# Mutations at the interface of a minibinder and a pyridoxamine 5'-phosphate oxidase domain

The starting design was an 84-residue minibinder modelled against a pyridoxamine 5'-phosphate oxidase N-terminal domain-containing protein from Thermodesulfobacteriota. All structures and changes in binding were computed, and none was measured.

Target sequence: MSKELQEISRILSEAPMCFIATMDGTQPRVRAFQFQFERDGKLWFCTARNKDVFKQLQANPAVEICAVKQDMTWLRLTGKMALADDMAVKERVLAAQPLIKGIYGSADNPVFASLCLEHGEYVIADFSGNPPRKGMF

Starting design: SLPSEERRILRRMRQYREELEQIEDGEKFSPQLVENLEEFMEELEKLFKALDEEGDGPGAEFFQTLLLSFFREVEKALKKNAEQ

The two are predicted to dock like this:
């Protein structure tokens, strides 16, 4: 795992939530998401297949993600969200997340979906006086 | 109603988060705090399901995400406490 991906994963994990922007045709949409974890060089999230965000990602995988830590370190990511159906990821989510398990029951639930972001561009900044860092991951 | 319940839950989440922040590293939680947190987490499970049944409204989605974040924090804290 690259240094960049390690840092991105840490920021997403430490932020209370992140916000994922998607396209609904020409209309941008945004909502809160919980980052799950990094695995195999990918940043994992989950959702339900019957949600609008899933349908939007099916039509257009382009996303931007914004997150802010309590210390005001902030992150923006751009990339393409893959609609992956990874059983090991979903099992890990359910083992760690009793609230999510209470909704879906098992990783086999056809409504329960995993999503991942593997590549893209990042911006990381804070209020230390250092310039924003930009790059690829 | 869910709006009234949401306001009460937010207040209780803030109070517990503040209480947990005041506990020093290595300090054990009181048995009463553990019991109260576990009861509260059961209450959050019921609310989370009710919000999910409401569907894809923006208010419900945001509140469910807050519950996920808080629940994760509390579970980490309880596991750490049990291992002390």
């Amino acid at each position: 795992m690259s240094k960049e991906l390690q840092e991105i994963s840490r920021i997403l994990s430490e932020a209370p939530m992140c916000f994922i922007a998607t396209m609904d045709g020409t209309q941008p949409r945004v909502r809160a998401f919980q980052f799950q974890f990094e695995r195999d060089g990918k940043l994992w999230f989950c959702t339900a297949r019957n949600k609008d965000v899933f349908k939007q990602l099916q039509a257009n995988p382009a996303v931007e993600i914004c997150a802010v830590k309590q210390d005001m370190t902030w992150l923006r990511l751009t990339g393409k969200m893959a609609l992956a159906d990874d059983m090991a990821v979903k099992e890990r989510v359910l083992a760690a997340q009793p609230l999510i398990k209470g909704i879906y029951g098992s990783a086999d639930n056809p409504v329960f979906a995993s999503l991942c972001l593997e590549h893209g561009e990042y911006v990381i900044a804070d209020f230390s006086g250092n310039p924003p860092r930009k790059g690829m991951f | 109603s869910l709006p009234s319940e949401e306001r009460r839950i937010l207040r209780r989440m803030r109070q517990y988060r503040e209480e947990l922040e005041q506990i020093e590293d290595g300090e054990k939680f009181s048995p009463q705090l553990v019991e109260n947190l576990e009861e509260f987490m059961e209450e959050l499970e019921k609310l989370f399901k009710a919000l999910d049944e409401e569907g894809d409204g923006p208010g419900a989605e945001f509140f469910q995400t807050l519950l996920l974040s808080f629940f994760r924090e509390v579970e980490k804290a309880l596991k750490k406490n049990a291992e002390q």

Binder helix 2 lay against target L99 and I103, and the following loop reached target D52. Binder helix 3 crossed target M17, F19 and A32 through F35, and also met target P98 through I100.

Each candidate was compared with the parent sequence, the best design up to that point. Its mutations were carried forward only if it became the new parent.

## The loop and flanking helices

The first candidate was F48→Y/D56→E/F62→L. Binder F48 had rested on target L99 and I103, binder D56 had hydrogen-bonded to the target D52 backbone, and binder F62 had covered target M17 and F19. Predicted affinity declined from that of the parent. The tyrosine kept both partners and the glutamate added packing on target K51 and D52, but the leucine lost target F19, perhaps through its smaller size. Binder E61 also lost a salt bridge to target K51, and binder L68 a backbone hydrogen bond to target Q34.

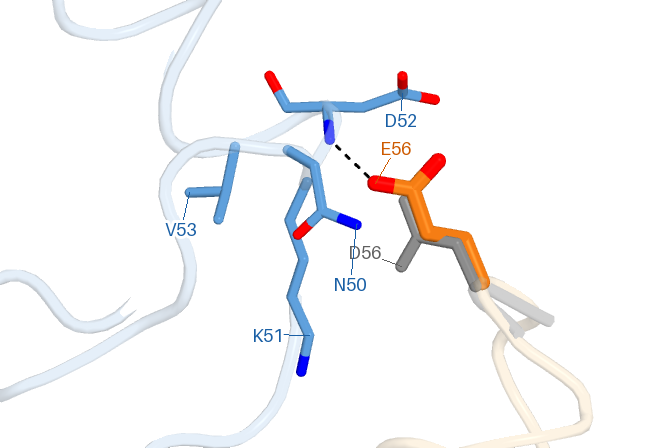
D56→E beside target N50, K51, D52 and V53, with the old side chain gray, the new one orange and target residues blue. Each close-up shows one of several predicted models, with close polar atoms joined by dashes; the text goes by what most predictions agree on, which may be fewer bonds.

In G59→E/E75→Q, binder G59 had made no lasting target contact, and binder E75 had grazed target P98. With these mutations, the target was predicted to find the binder a tighter partner, and the candidate became the parent. Binder E59 remained uninvolved, while binder Q75 hydrogen-bonded to the target A96 backbone. An amide can donate a hydrogen bond where a carboxylate cannot, which may explain the gain, although neither mutation was tested alone.

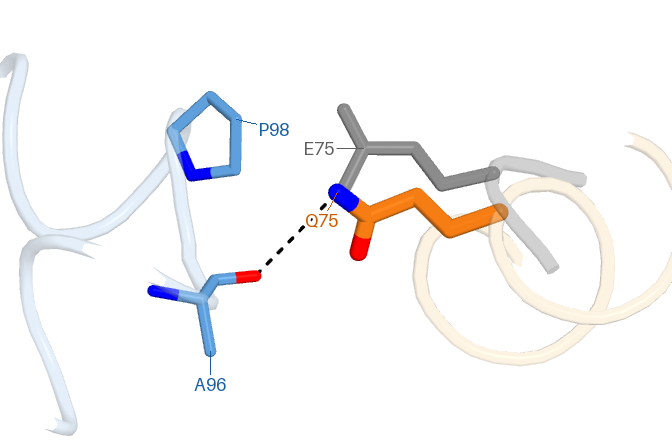
E75→Q near target A96 and P98.

## The hydrophobic patches and the Q34 strand

F48→E/L66→V replaced binder residues that had lain on target L99 and I103 and on target M17, respectively. Modelled engagement with the target faded sharply, and the binder could not be placed reliably. A carboxylate facing two aliphatic side chains was a plausible cause, though the shorter valine may have contributed.

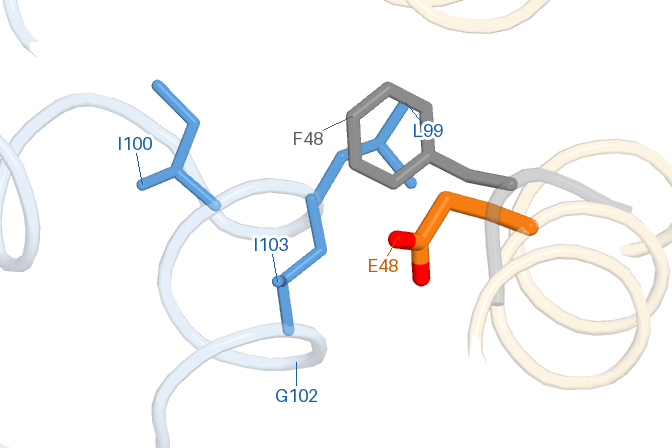
F48→E with target L99, I100, G102 and I103.

In L44→R/R72→E, binder L44 had brushed target L99, while binder R72 had lain along target Q34 and hydrogen-bonded to the target F35 backbone. The prediction placed this candidate far below the parent. No dependable arrangement of the complex emerged. Glutamate presumably lacked arginine's reach and donor groups, and the other mutation put a charge near a hydrophobic patch.

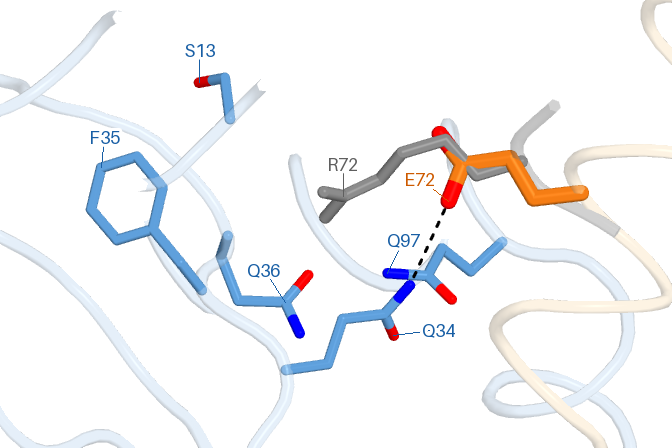
R72→E with target S13, Q34, F35, Q36 and Q97.

D52→R/L68→W/R72→Q altered the same arginine, along with binder D52, which had touched target I103, and binder L68, which had nestled among target Q34, L99 and I100. Predicted affinity fell steeply, and the binding mode was uncertain. Tryptophan may have fitted the leucine's site poorly, and glutamine may have been too short to replace the arginine.

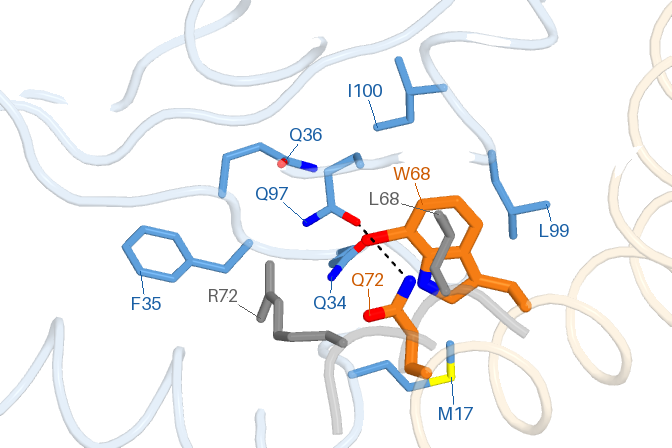
L68→W/R72→Q with target M17, Q34, F35, Q97, L99 and I100.

Before F48→L/K49→Y/L67→V, binder F48 and K49 had both contacted target I103, and binder L67 had skimmed target L99. The mutations were expected to make a much looser partner. The new leucine reached only target L99, the tyrosine lay on target G102, and the valine stayed marginal. Binder D52 also left target I103, and binder L68 stopped packing on target Q34. Uncovering the hydrophobic target I103 probably accounted for part of the loss.

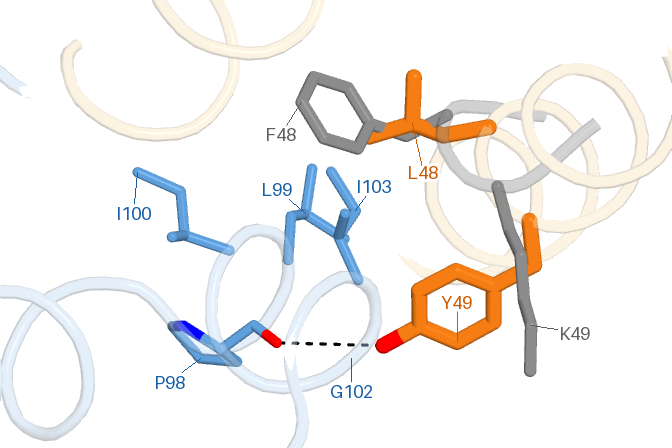
F48→L/K49→Y with target P98, L99, I100, G102 and I103.

D56→E/T65→V/F71→V came next. Binder D56 had met target K51 and the target D52 backbone, binder T65 had sat on target M17, A32 and F33, and binder F71 had covered target P98 and L99. Computed engagement intensified, and this candidate became the parent. Binder V65 kept the threonine's partners, and exchanging a hydroxyl for a methyl plausibly suited that nonpolar surface. Binder E56 added packing on target D52 despite their like charges, binder V71 retained only target L99, and binder E61 lost its salt bridge. No single mutation could be credited, particularly as D56→E had also appeared in a less favorable candidate.

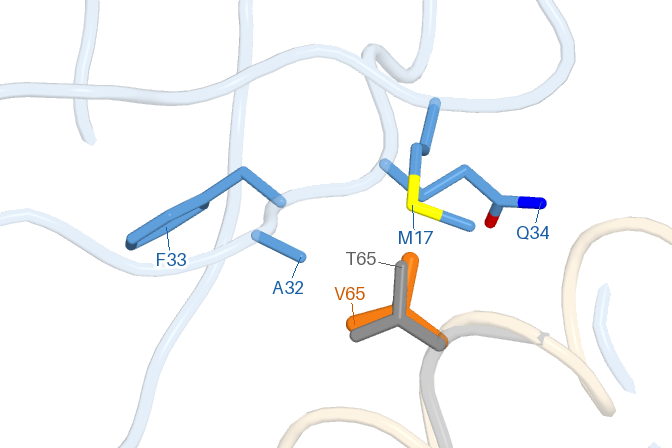
T65→V with target M17, A32, F33 and Q34.

## Helix 3 and the adjoining face of helix 2

D52→F/L68→Q changed the binder aspartate beside target I103 and the binder leucine among target Q34, L99 and I100. The candidate was predicted to rank far below the parent. The phenylalanine added target Y104, but the glutamine packed only on target I100, and binder Q75 lost its hydrogen bond. A polar amide was probably a poor match for the largely hydrophobic site.

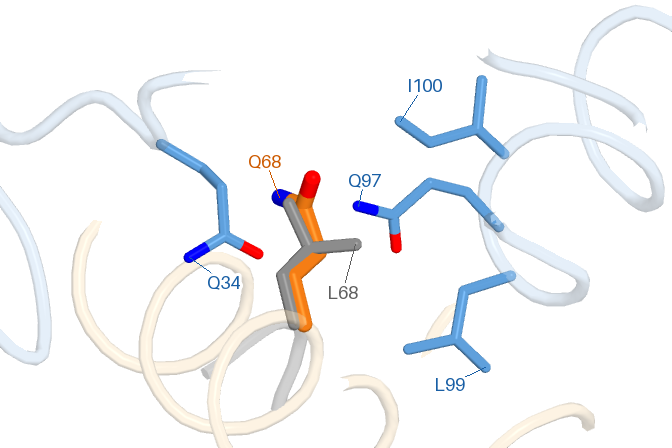
L68→Q with target Q34, Q97, L99 and I100.

In F62→V/L67→I/R72→F, binder F62 had spanned target M17, F19 and A32, binder L67 had been peripheral to target L99, and binder R72 had engaged target Q34 and F35. Predicted affinity dropped heavily. The valine held only target M17, the isoleucine remained peripheral, and the phenylalanine merely brushed target Q34, A96 and Q97. Reduced packing and the lost hydrogen bonds at binder positions 72 and 75 were likely contributors.

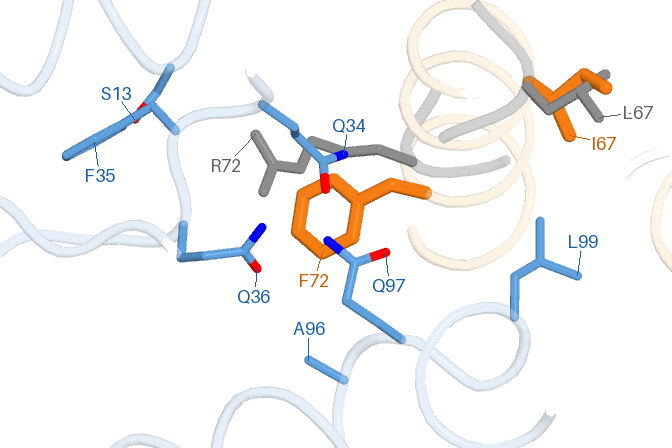
R72→F/L67→I with target Q34, F35, A96, Q97 and L99.

E45→F/E61→I/R72→H paired another replacement of that arginine with changes to binder E45, which had grazed target P98 and L99, and binder E61, which had grazed target K51. The target was expected to hold this variant far more loosely. The phenylalanine reached target L99 and G102 and the isoleucine reached target R31, but the histidine made no bond to target F35, and binder Q75 lost its own to target A96. The added packing apparently could not compensate.

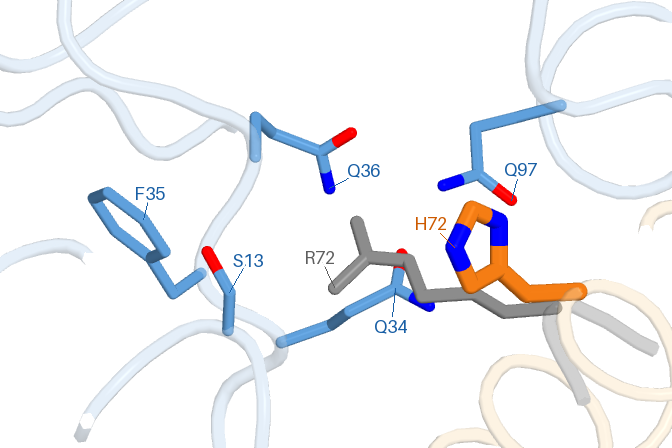
R72→H with target S13, Q34, F35, Q36 and Q97.

E45→I/D52→F replaced two acidic binder residues, the first at the fringe of target P98 and L99 and the second against target I103. Modelled engagement weakened. The isoleucine settled onto target P98 and L99, and the phenylalanine onto target A48, I103 and Y104, while binder F62 lost target A32. These mostly richer contacts did not explain the decline. It was smaller than with D52→F/L68→Q, consistent with an additional cost from losing the leucine.

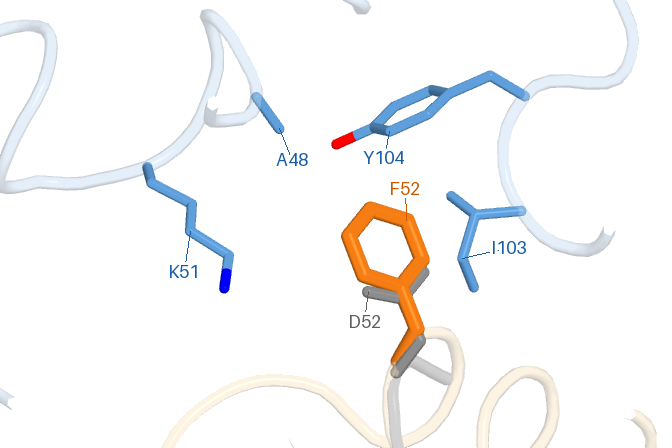
D52→F with target A48, K51, I103 and Y104.

In L44→Q/E45→D/V65→S, binder L44 and E45 had only skirted target L99, whereas binder V65 had rested on target M17, A32 and F33. The prediction put this candidate well beneath the parent. The first two positions stayed marginal, and the serine kept only target M17. Despite new contacts elsewhere, including a hydrogen bond from binder E56 to the target V53 backbone, a small polar residue probably left this surface underfilled.

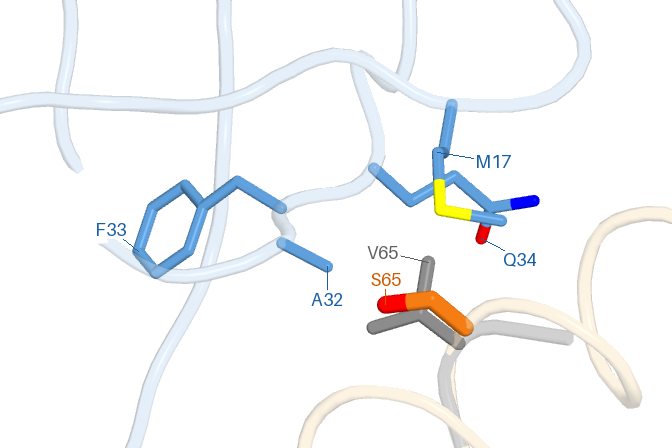
V65→S with target M17, A32, F33 and Q34.

E35→K/D52→F/L68→Q combined a mutation at binder E35, which had no consistent target contact, with the earlier pair facing target I103 and target Q34, L99 and I100. A large decline in affinity was predicted. The lysine stayed clear of the target and the phenylalanine packed on target A48, I103 and Y104, but the glutamine hardly met the leucine's former partners. This again suggested that binder position 68 needed nonpolar packing.

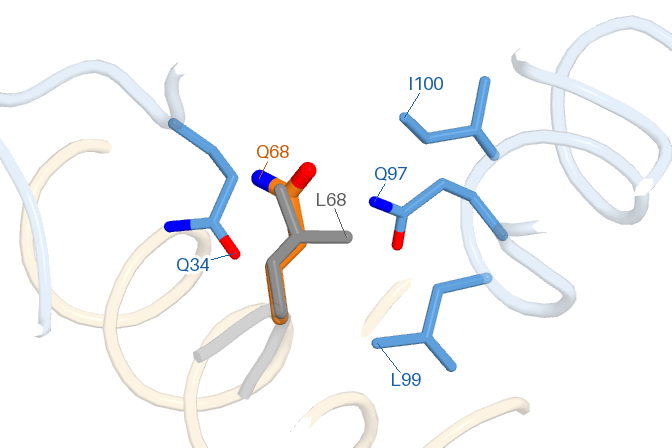
L68→Q beside target Q34, Q97, L99 and I100.

V65→I/L68→Y enlarged the binder residues over target M17, A32 and F33 and among target Q34, L99 and I100. The result was modelled as a far looser partner. The tyrosine hydrogen-bonded to target Q36 and Q97, and binder R72 gained bonds to the target A15 and P16 backbones. However, the isoleucine lost target F33, and binder F62 lost all its packing. The added bulk may have displaced helix 3.

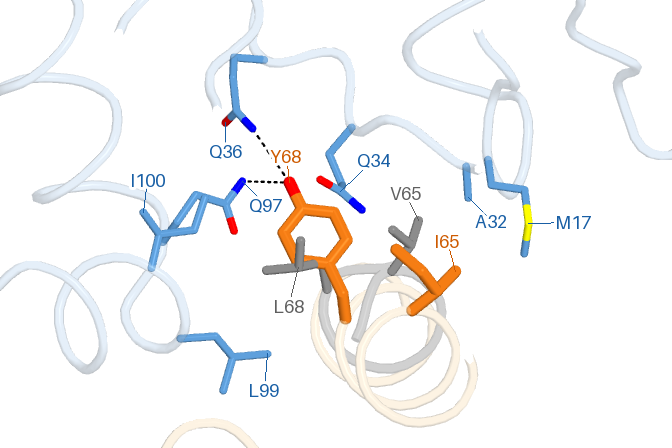
L68→Y/V65→I with target M17, A32, Q34, Q36, Q97, L99 and I100.

Before D52→L/L66→F/Q75→F, binder D52 had touched target I103, binder L66 had touched target M17, and binder Q75 had bonded to the target A96 backbone. Predicted engagement diminished greatly. The first two positions kept their partners, while binder F75 traded the hydrogen bond for packing on target A96 and P98. Binder K49 left target I103 and binder E56 left target D52, suggesting a disturbance beyond the mutated sites.

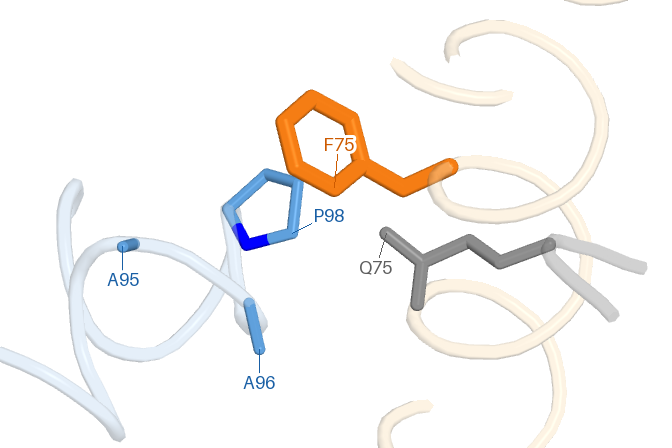
Q75→F with target A95, A96 and P98.

In E56→Q/L67→R/L68→M, binder E56 had contacted target K51 and D52, binder L67 had brushed target L99, and binder L68 had packed on target Q34, L99 and I100. The candidate was computed to fall far short of the parent, with no trustworthy placement on the target. A charge near target L99 or the loss of leucine's branched shape might have been responsible, but the mutations could not be separated.

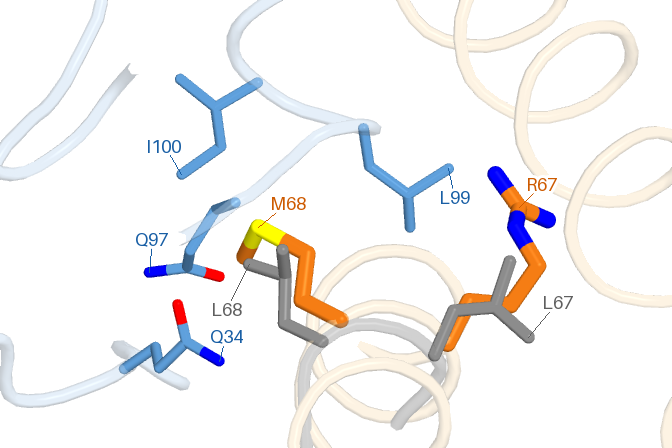
L68→M/L67→R with target Q34, Q97, L99 and I100.

## The complete interface

The best design carried D56→E/G59→E/T65→V/F71→V/E75→Q. It was predicted to bind better than the starting design, and its interface was modelled with confidence.

Final design: SLPSEERRILRRMRQYREELEQIEDGEKFSPQLVENLEEFMEELEKLFKALDEEGEGPEAEFFQVLLLSFVREVQKALKKNAEQ

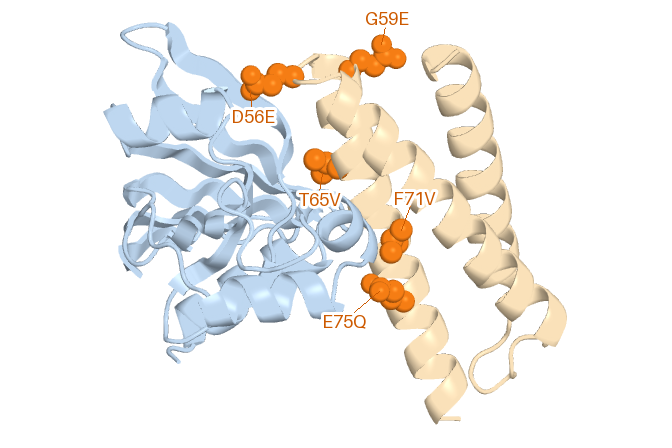
The final complex, with the target pale blue, the binder pale orange and side chains differing from the start shown as orange spheres.

The predictions favored closely fitting hydrophobic residues on two target surfaces. Binder F48, flanked by K49 and D52, covered the patch at target L99 and I103, while binder L68 sat among target Q34, L99 and I100. On the surface around target M17, F19, A32 and F33, the preferred binder residues were an aromatic at 62, a small branched valine at 65 and leucine at 66. Valine sufficed at binder position 71.

Around these patches, the favored designs hydrogen-bonded to the target backbone, with binder E56 reaching target D52, binder S69 target P16, binder R72 target F35 and binder Q75 target A96. The long donor side chain at binder position 72 appeared especially hard to replace.

Because mutations were always combined, each preference remained an inference. The predictions argued against replacing binder F48, L68 or R72, shrinking binder F62, placing serine at binder position 65, or adding hydrophobic bulk at binder positions 45 and 52 merely to gain contacts.